# A nanobody against a Chromatiaceae DUF3718 protein

The surface this nanobody covered combined a short stretch of helix, the loop leading out of it and a neighbouring patch of β-strands. It belongs to a DUF3718 domain-containing protein from Chromatiaceae. All structures and effects on binding described here came from prediction and were not measured.

Target sequence: MRVAWMGLALAATPALAQLALQAFEIVLARAGVSCDAIDRTQPIGTASSGDTLVAVACKNGERQVVRIHKNNSVSYMTTCSELKTRTGIACFENQ

Starting nanobody (VHH): QVQLVESGGGLVQAGGSLRLSCAASGFTVSNYAHRWYRQAPGKEREWVAAIESLSDETYYADSVKGRFTISRDNAKNTVYLQMNSLKPEDTAVYYCNVYMRIGPGKYRNYWGQGTQVTVSA

Modelled complex:
Amino acid sequence: MRVAWMGLALAATPALAQLALQAFEIVLARAGVSCDAIDRTQPIGTASSGDTLVAVACKNGERQVVRIHKNNSVSYMTTCSELKTRTGIACFENQ
Amino acid sequence: QVQLVESGGGLVQAGGSLRLSCAASGFTVSNYAHRWYRQAPGKEREWVAAIESLSDETYYADSVKGRFTISRDNAKNTVYLQMNSLKPEDTAVYYCNVYMRIGPGKYRNYWGQGTQVTVSA
């Protein structure tokens, strides 16, 4: 799944924001992760590969991490709790 | 006891490089996630870089990506921050941190004392 990751913030249009959210919803569904609706998202850093990590909070309380790759595709990475265990990075607080 | 000691800070001109070291004792660095933070006067401490436990994958704040590299030398039980293309806005006290599992579902942060980095124009 490819999305224009920085265009979401710069364009500030409902259509671009909706496309990014749709991509996140699709990858979470494909990963078998329970996410009824996305409540908020937050970029949380860049991996050495160049991928952008984005935290996704679901309304059902699930907290997930997706990666946006350099080619603008999106993949599911892990839960926020597992990211914290592996790296110490917090999903929604000042890191 | 867990201990972290930073060194390698100093004064450097813009465009220059420094390597910070974080010598660890009381634990094995490869078993835990390590992070670098920095704090400029009058500002909140900000995350700079992280390295995963048991792997070499690394992560960076947008303000430093492409310029800074976190690494680990397991033989020396030491974590490094290589800082290239330094800018005056990189001026701060730099802290290393280990995020340690101390029990089932229980985690603790340990911090070093910090090392000053000053980048002059």

Residues are numbered sequentially along each chain, without an antibody numbering scheme. The target's helix carries K84 to T87, followed by G88 and I89 in the loop, while the strands contribute G45 to A47, L53, R67 and M77. Mutations always refer to the binder, and the starting nanobody served as the first lead.

## CDR3 and CDR2 at the target's helix

The first trial made Y99W in CDR3, where the tyrosine lay against target K84 and G88. With this mutation, the current lead was predicted to be outperformed. The tryptophan kept both contacts and added a hydrogen bond to the K84 backbone, although binder W47 lost touch with target G45. A broad indole with an NH donor probably suits the end of a helix, where backbone carbonyls are exposed. Y99W was carried forward.

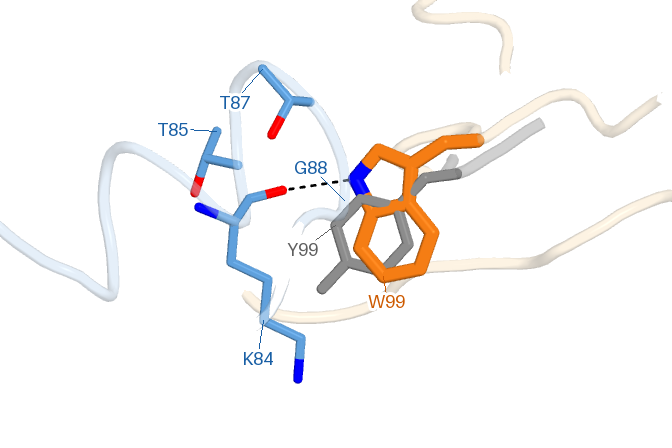
Y99W beside target K84, T85, T87 and G88, with the old side chain gray, the new one orange and target residues blue. Each close-up shows one of several predicted models, with close polar atoms joined by dashes; the description keeps to bonds found in a majority of the models.

Next came A33S/E57D. In CDR1, A33 rested on target T87, and in CDR2, E57 formed a salt bridge with target R67. The pair was predicted to reduce affinity and was dropped. S33 kept the T87 contact and gained a hydrogen bond to the target's R86 backbone, but D57 made no lasting contact. Aspartate may be too short to reach R67, though neither mutation was tried alone.

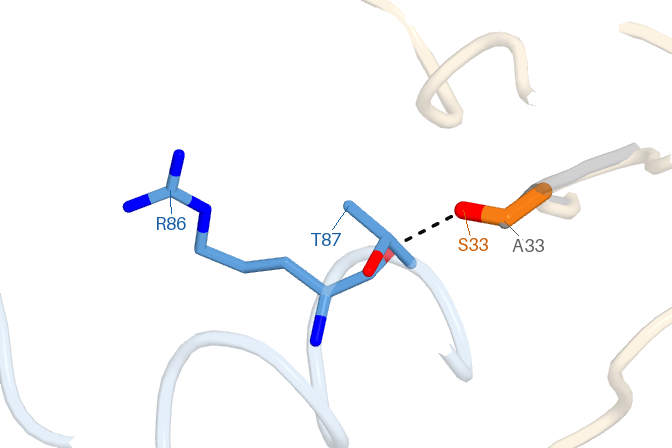
A33S with target R86 and T87.

E52D/S55N changed two CDR2 residues. E52 touched target R86 and T87 and paired with the arginine's charge, whereas S55 had no persistent partner. The modelled complex bound more tightly than that of the current lead. D52 retained the contacts and salt bridge, and N55 only grazed R86. Around them, binder S53 gained a hydrogen bond to the R86 backbone, L54 settled against R86, and Y107 reached target K84. A shorter acid may have let the loop close around the arginine, but the credit belongs to the pair, and both were kept.

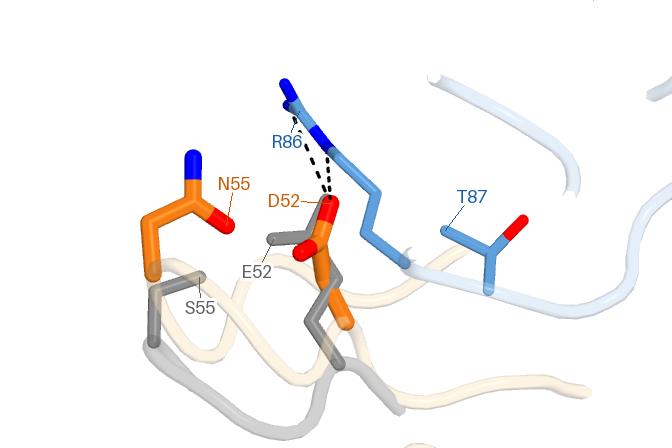
E52D/S55N next to target R86 and T87.

W99R replaced the indole that now lay against target K84 and G88 and hydrogen-bonded to the backbone of K84 and T85. The current lead was predicted to remain the better binder by far. Arginine kept only the bond to the K84 backbone, while binder Y107 lost its K84 contact and its hydrogen bond to T85. A donor alone was evidently not enough: the site probably needs a ring's flat surface, and a positive charge near K84 may be unwelcome.

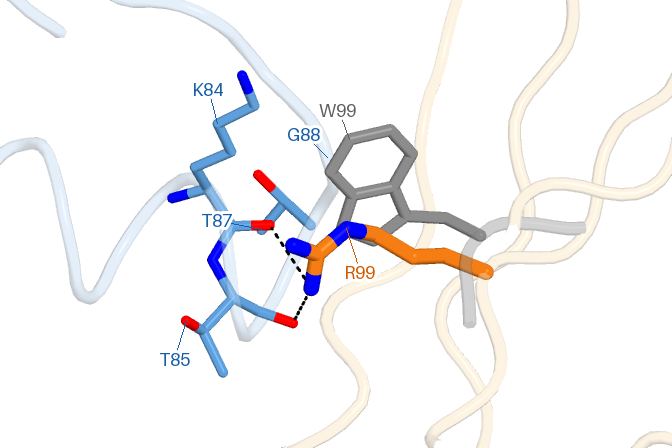
W99R among target K84, T85, T87 and G88.

## Around target R86 and the edge of the site

A33W/L54Q altered the alanine on target T87 and the leucine on target R86. It was predicted to reduce affinity sharply, and the variant could not be placed reliably on the target. I suspect there was no room for tryptophan in an alanine's place, but the two mutations were not separated.

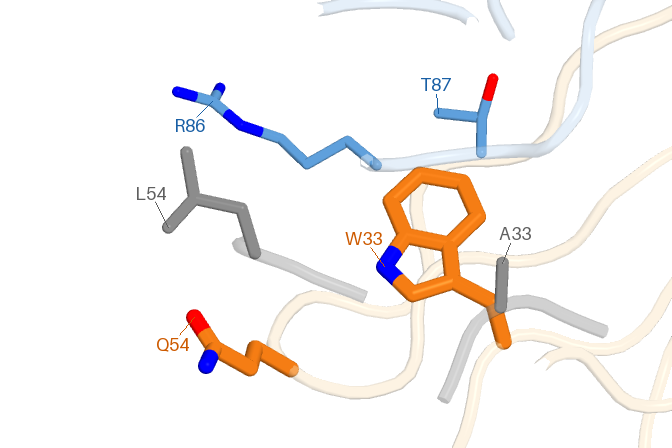
A33W/L54Q near target R86 and T87.

L54S changed only the leucine lying against target R86. The modelled complex bound about as tightly as before, so leucine stayed. Serine traded the nonpolar contact for a hydrogen bond to R86. Arginine offers both an aliphatic stem and a polar tip, which may explain why either kind of neighbour served.

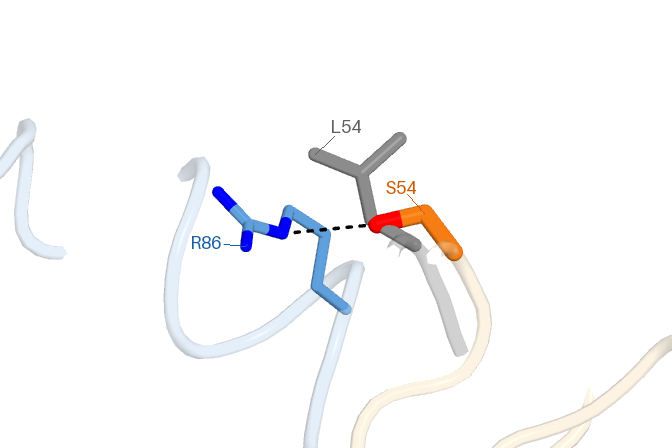
L54S beside target R86.

In A50I/L54F, the outgoing CDR2 alanine touched target I89 and the leucine touched R86. The current lead was expected to stay well ahead of this variant. I50 reached both T87 and I89, and F54 stayed on R86, but surrounding contacts disappeared: binder W47 with I89, D52 with T87, and Y59 with M77. The branched isoleucine may have wedged its neighbours away from the target, although this trial alone could not assign the blame.

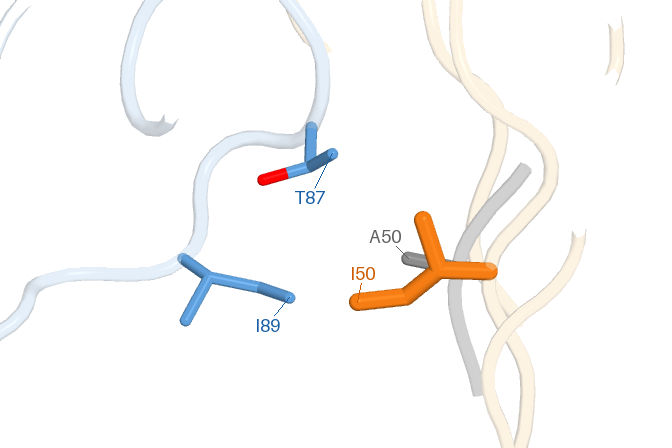
A50I with target T87 and I89.

N55L/Y107R replaced the asparagine grazing target R86 and the CDR3 tyrosine that touched K84 and T85 and hydrogen-bonded to T85. Predicted affinity fell steeply, and the pair was discarded. L55 was just as peripheral as the asparagine, while R107 kept only a contact with T85. Farther off, binder T58 exchanged one kind of hydrogen bond to target S48 for another. Losing a ring and adding positive charge near K84 is a plausible cause, but N55L may have contributed.

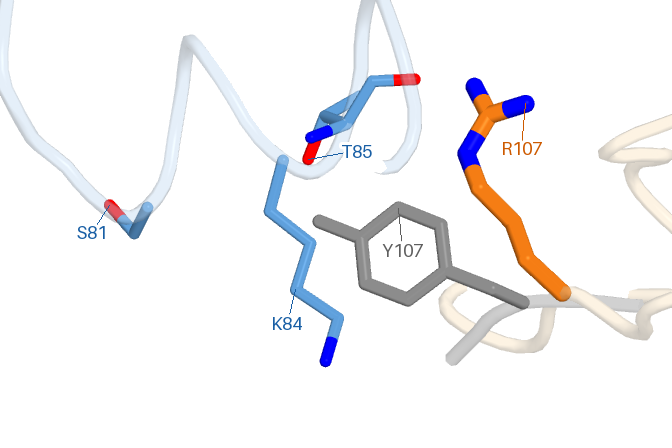
Y107R near target S81, K84 and T85.

S53Y enlarged a CDR2 serine whose main chain and side chain both hydrogen-bonded to the target's R86 backbone. The variant was computed to bind about as tightly as the current lead and was not adopted. Tyrosine kept the main-chain bond and replaced the side-chain bond with packing against R86, apparently an even exchange.

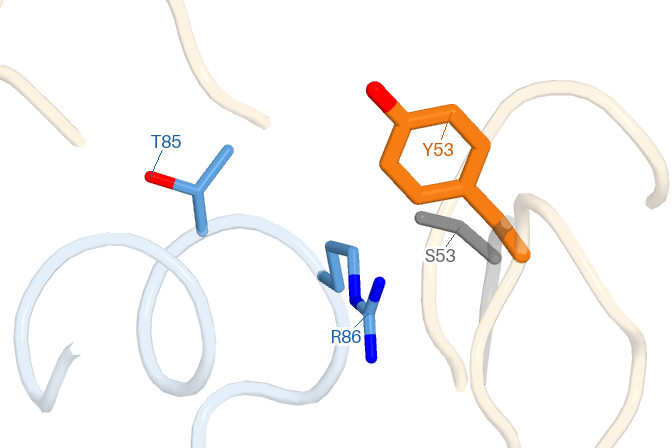
S53Y alongside target T85 and R86.

Y32K changed a CDR1 tyrosine that had no regular contact with the target. This variant was predicted to outperform the current lead, and took its place. The lysine made no lasting contact either. Binder R35 gained a hydrogen bond to the target's T87 backbone, while Y59 lost M77, and Y107 lost its K84 contact and its hydrogen bond to T85. These shifts do not readily explain the gain, which may have been indirect.

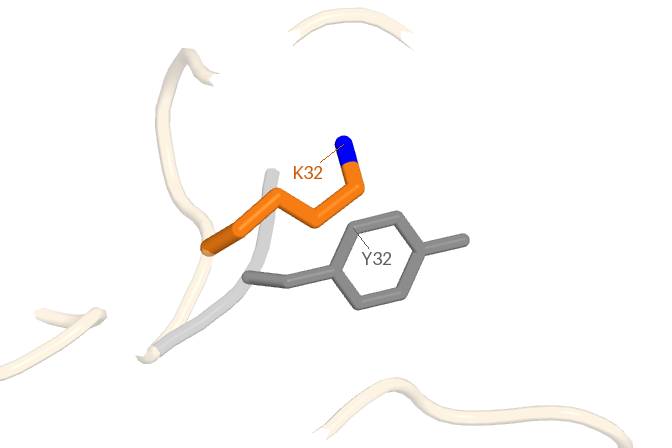
Y32K, with no target residue close enough to be drawn.

## CDR2 over the target's strands

Binder Y59 bridged the two halves of the site, touching target A47 and L53 on the strands as well as T87 and I89. Y59W, compared with the current lead, was predicted to reduce affinity greatly. The indole kept A47 and L53 and picked up T46, D51 and R67, but left T87 and I89. Binder E57 also lost A47, and T58 lost a hydrogen bond to S48. Despite new contacts for binder R35 and W47, the larger ring no longer bridged the site, probably because it did not fit where tyrosine had.

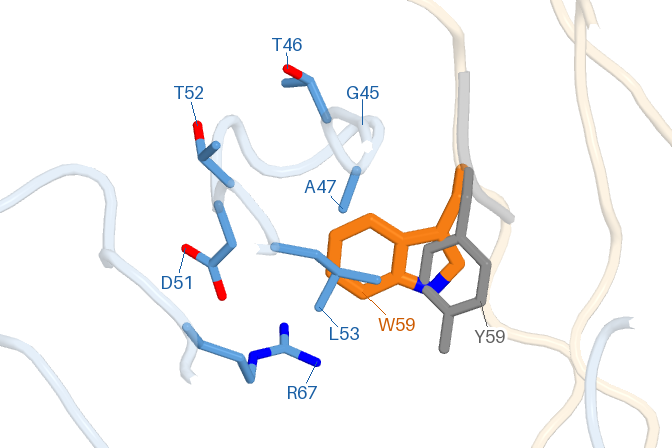
Y59W among target G45, T46, A47, D51, T52, L53 and R67.

Y59N put a small polar residue in place of the same bridging tyrosine. The modelled complex was far weaker, with no dependable binding geometry. Asparagine presumably could not cover the largely nonpolar surface from target A47 and L53 to I89. Together with the tryptophan result, this suggested that both size and shape mattered here.

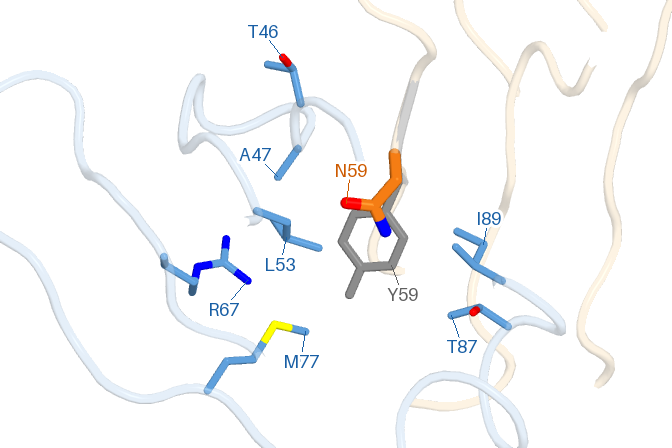
Y59N laid onto the earlier design's pose, with target T46, A47, L53, R67, M77, T87 and I89.

E57Y/Y59S removed that tyrosine along with the glutamate that touched target A47 and paired with R67. The current lead was predicted to remain much the stronger binder, and the variant found no convincing placement. A ring at 57 evidently could not make up for losing both the salt bridge and the ring at 59, though their separate costs are unknown.

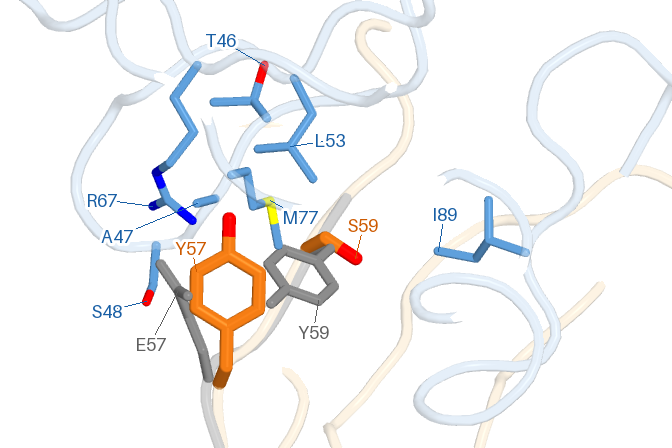
E57Y/Y59S laid onto the earlier design's pose, with target T46, A47, S48, L53, R67, M77 and I89.

## The helix from K84 to T87

D52Y/W99F changed the aspartate that touched target T87 and formed a salt bridge with R86, and the tryptophan that covered K84 and G88 and bonded to the K84 backbone. It was predicted to lower affinity drastically, and its position on the target was uncertain. Tyrosine lacks the charge to pair with R86 and phenylalanine lacks the indole's donor, so either or both could have been responsible.

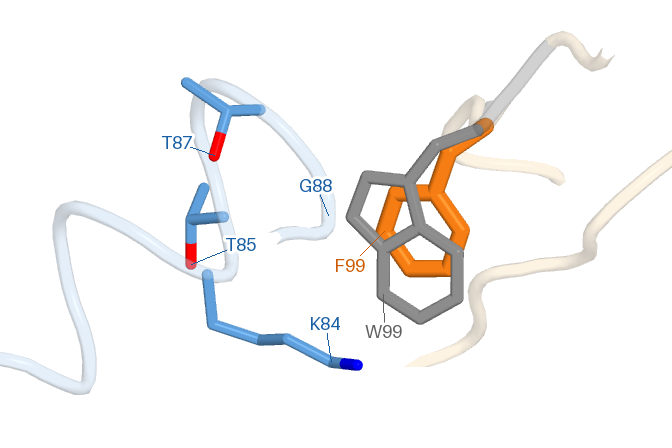
W99F laid onto the earlier design's pose, with target K84, T85, T87 and G88.

L54F, now on its own, replaced the leucine against target R86. The modelled complex bound about as tightly as the current lead's, and the mutation was not kept. Phenylalanine still lay on R86, while binder R35 gained contact with G88 and Y59 lost I89. Although the lead had since acquired Y32K, this pointed to A50I as the likely problem in A50I/L54F. The tolerance of position 54 also strengthened the suspicion of A33W in A33W/L54Q.

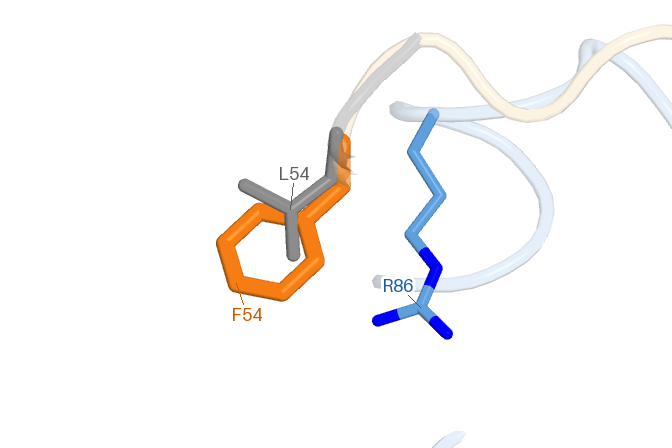
L54F against target R86.

S53Q replaced the serine that hydrogen-bonded to the target's R86 backbone. It was predicted to match the current lead, which therefore stayed. Glutamine kept the main-chain bond, lay along R86 and reached the T85 backbone with a hydrogen bond. Binder R35 gained G88 and W99 gained T87, while Y59 lost I89. As with tyrosine, the main-chain bond survived, which may be why the side chain mattered little.

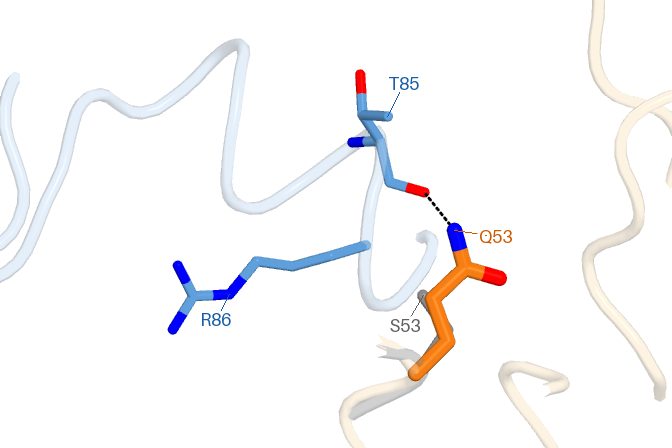
S53Q with target T85 and R86.

## The whole interface

The best design was the lead carrying Y32K/E52D/S55N/Y99W. It was predicted to bind far better than the starting nanobody, with a confidently modelled interface.

Final sequence: QVQLVESGGGLVQAGGSLRLSCAASGFTVSNKAHRWYRQAPGKEREWVAAIDSLNDETYYADSVKGRFTISRDNAKNTVYLQMNSLKPEDTAVYYCNVWMRIGPGKYRNYWGQGTQVTVSA

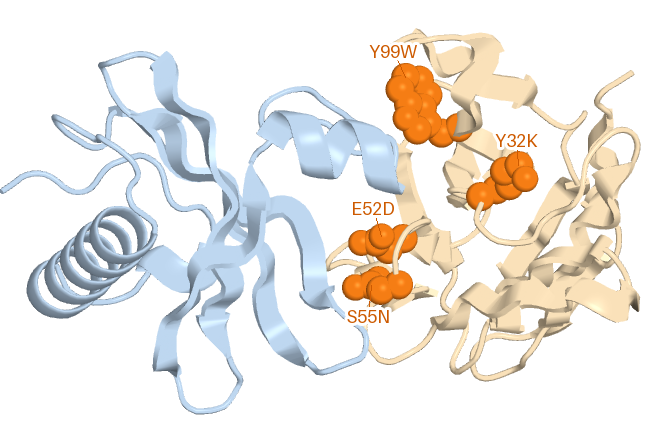
The final complex, with the target pale blue, the binder pale orange and side chains that differ from the start as orange spheres.

## What this target wants

The predictions favor a binder that holds the end of the helix and the strands together. Tyrosine at 59 spanned target A47, L53, T87 and I89, and tryptophan at 99 covered K84 and G88 while bonding to the backbone. Acids met the target's arginines: aspartate at 52, introduced with N55, for R86, and the longer glutamate at 57 for R67.

Small residues appear to suit binder positions 33 and 50, facing T87 and I89. Lysine was favored over tyrosine at 32 for unclear reasons, while 53 and 54 accepted varied side chains without predicted gain. Binder R35, W47, T58, Y60, D62 and K65 supplied further contacts but were never mutated.

The predictions argue against enlarging or shrinking Y59 and against arginine at 99. On the less direct evidence of paired mutations, they also disfavor bulk at 33 or 50, arginine at 107, and losing either salt bridge.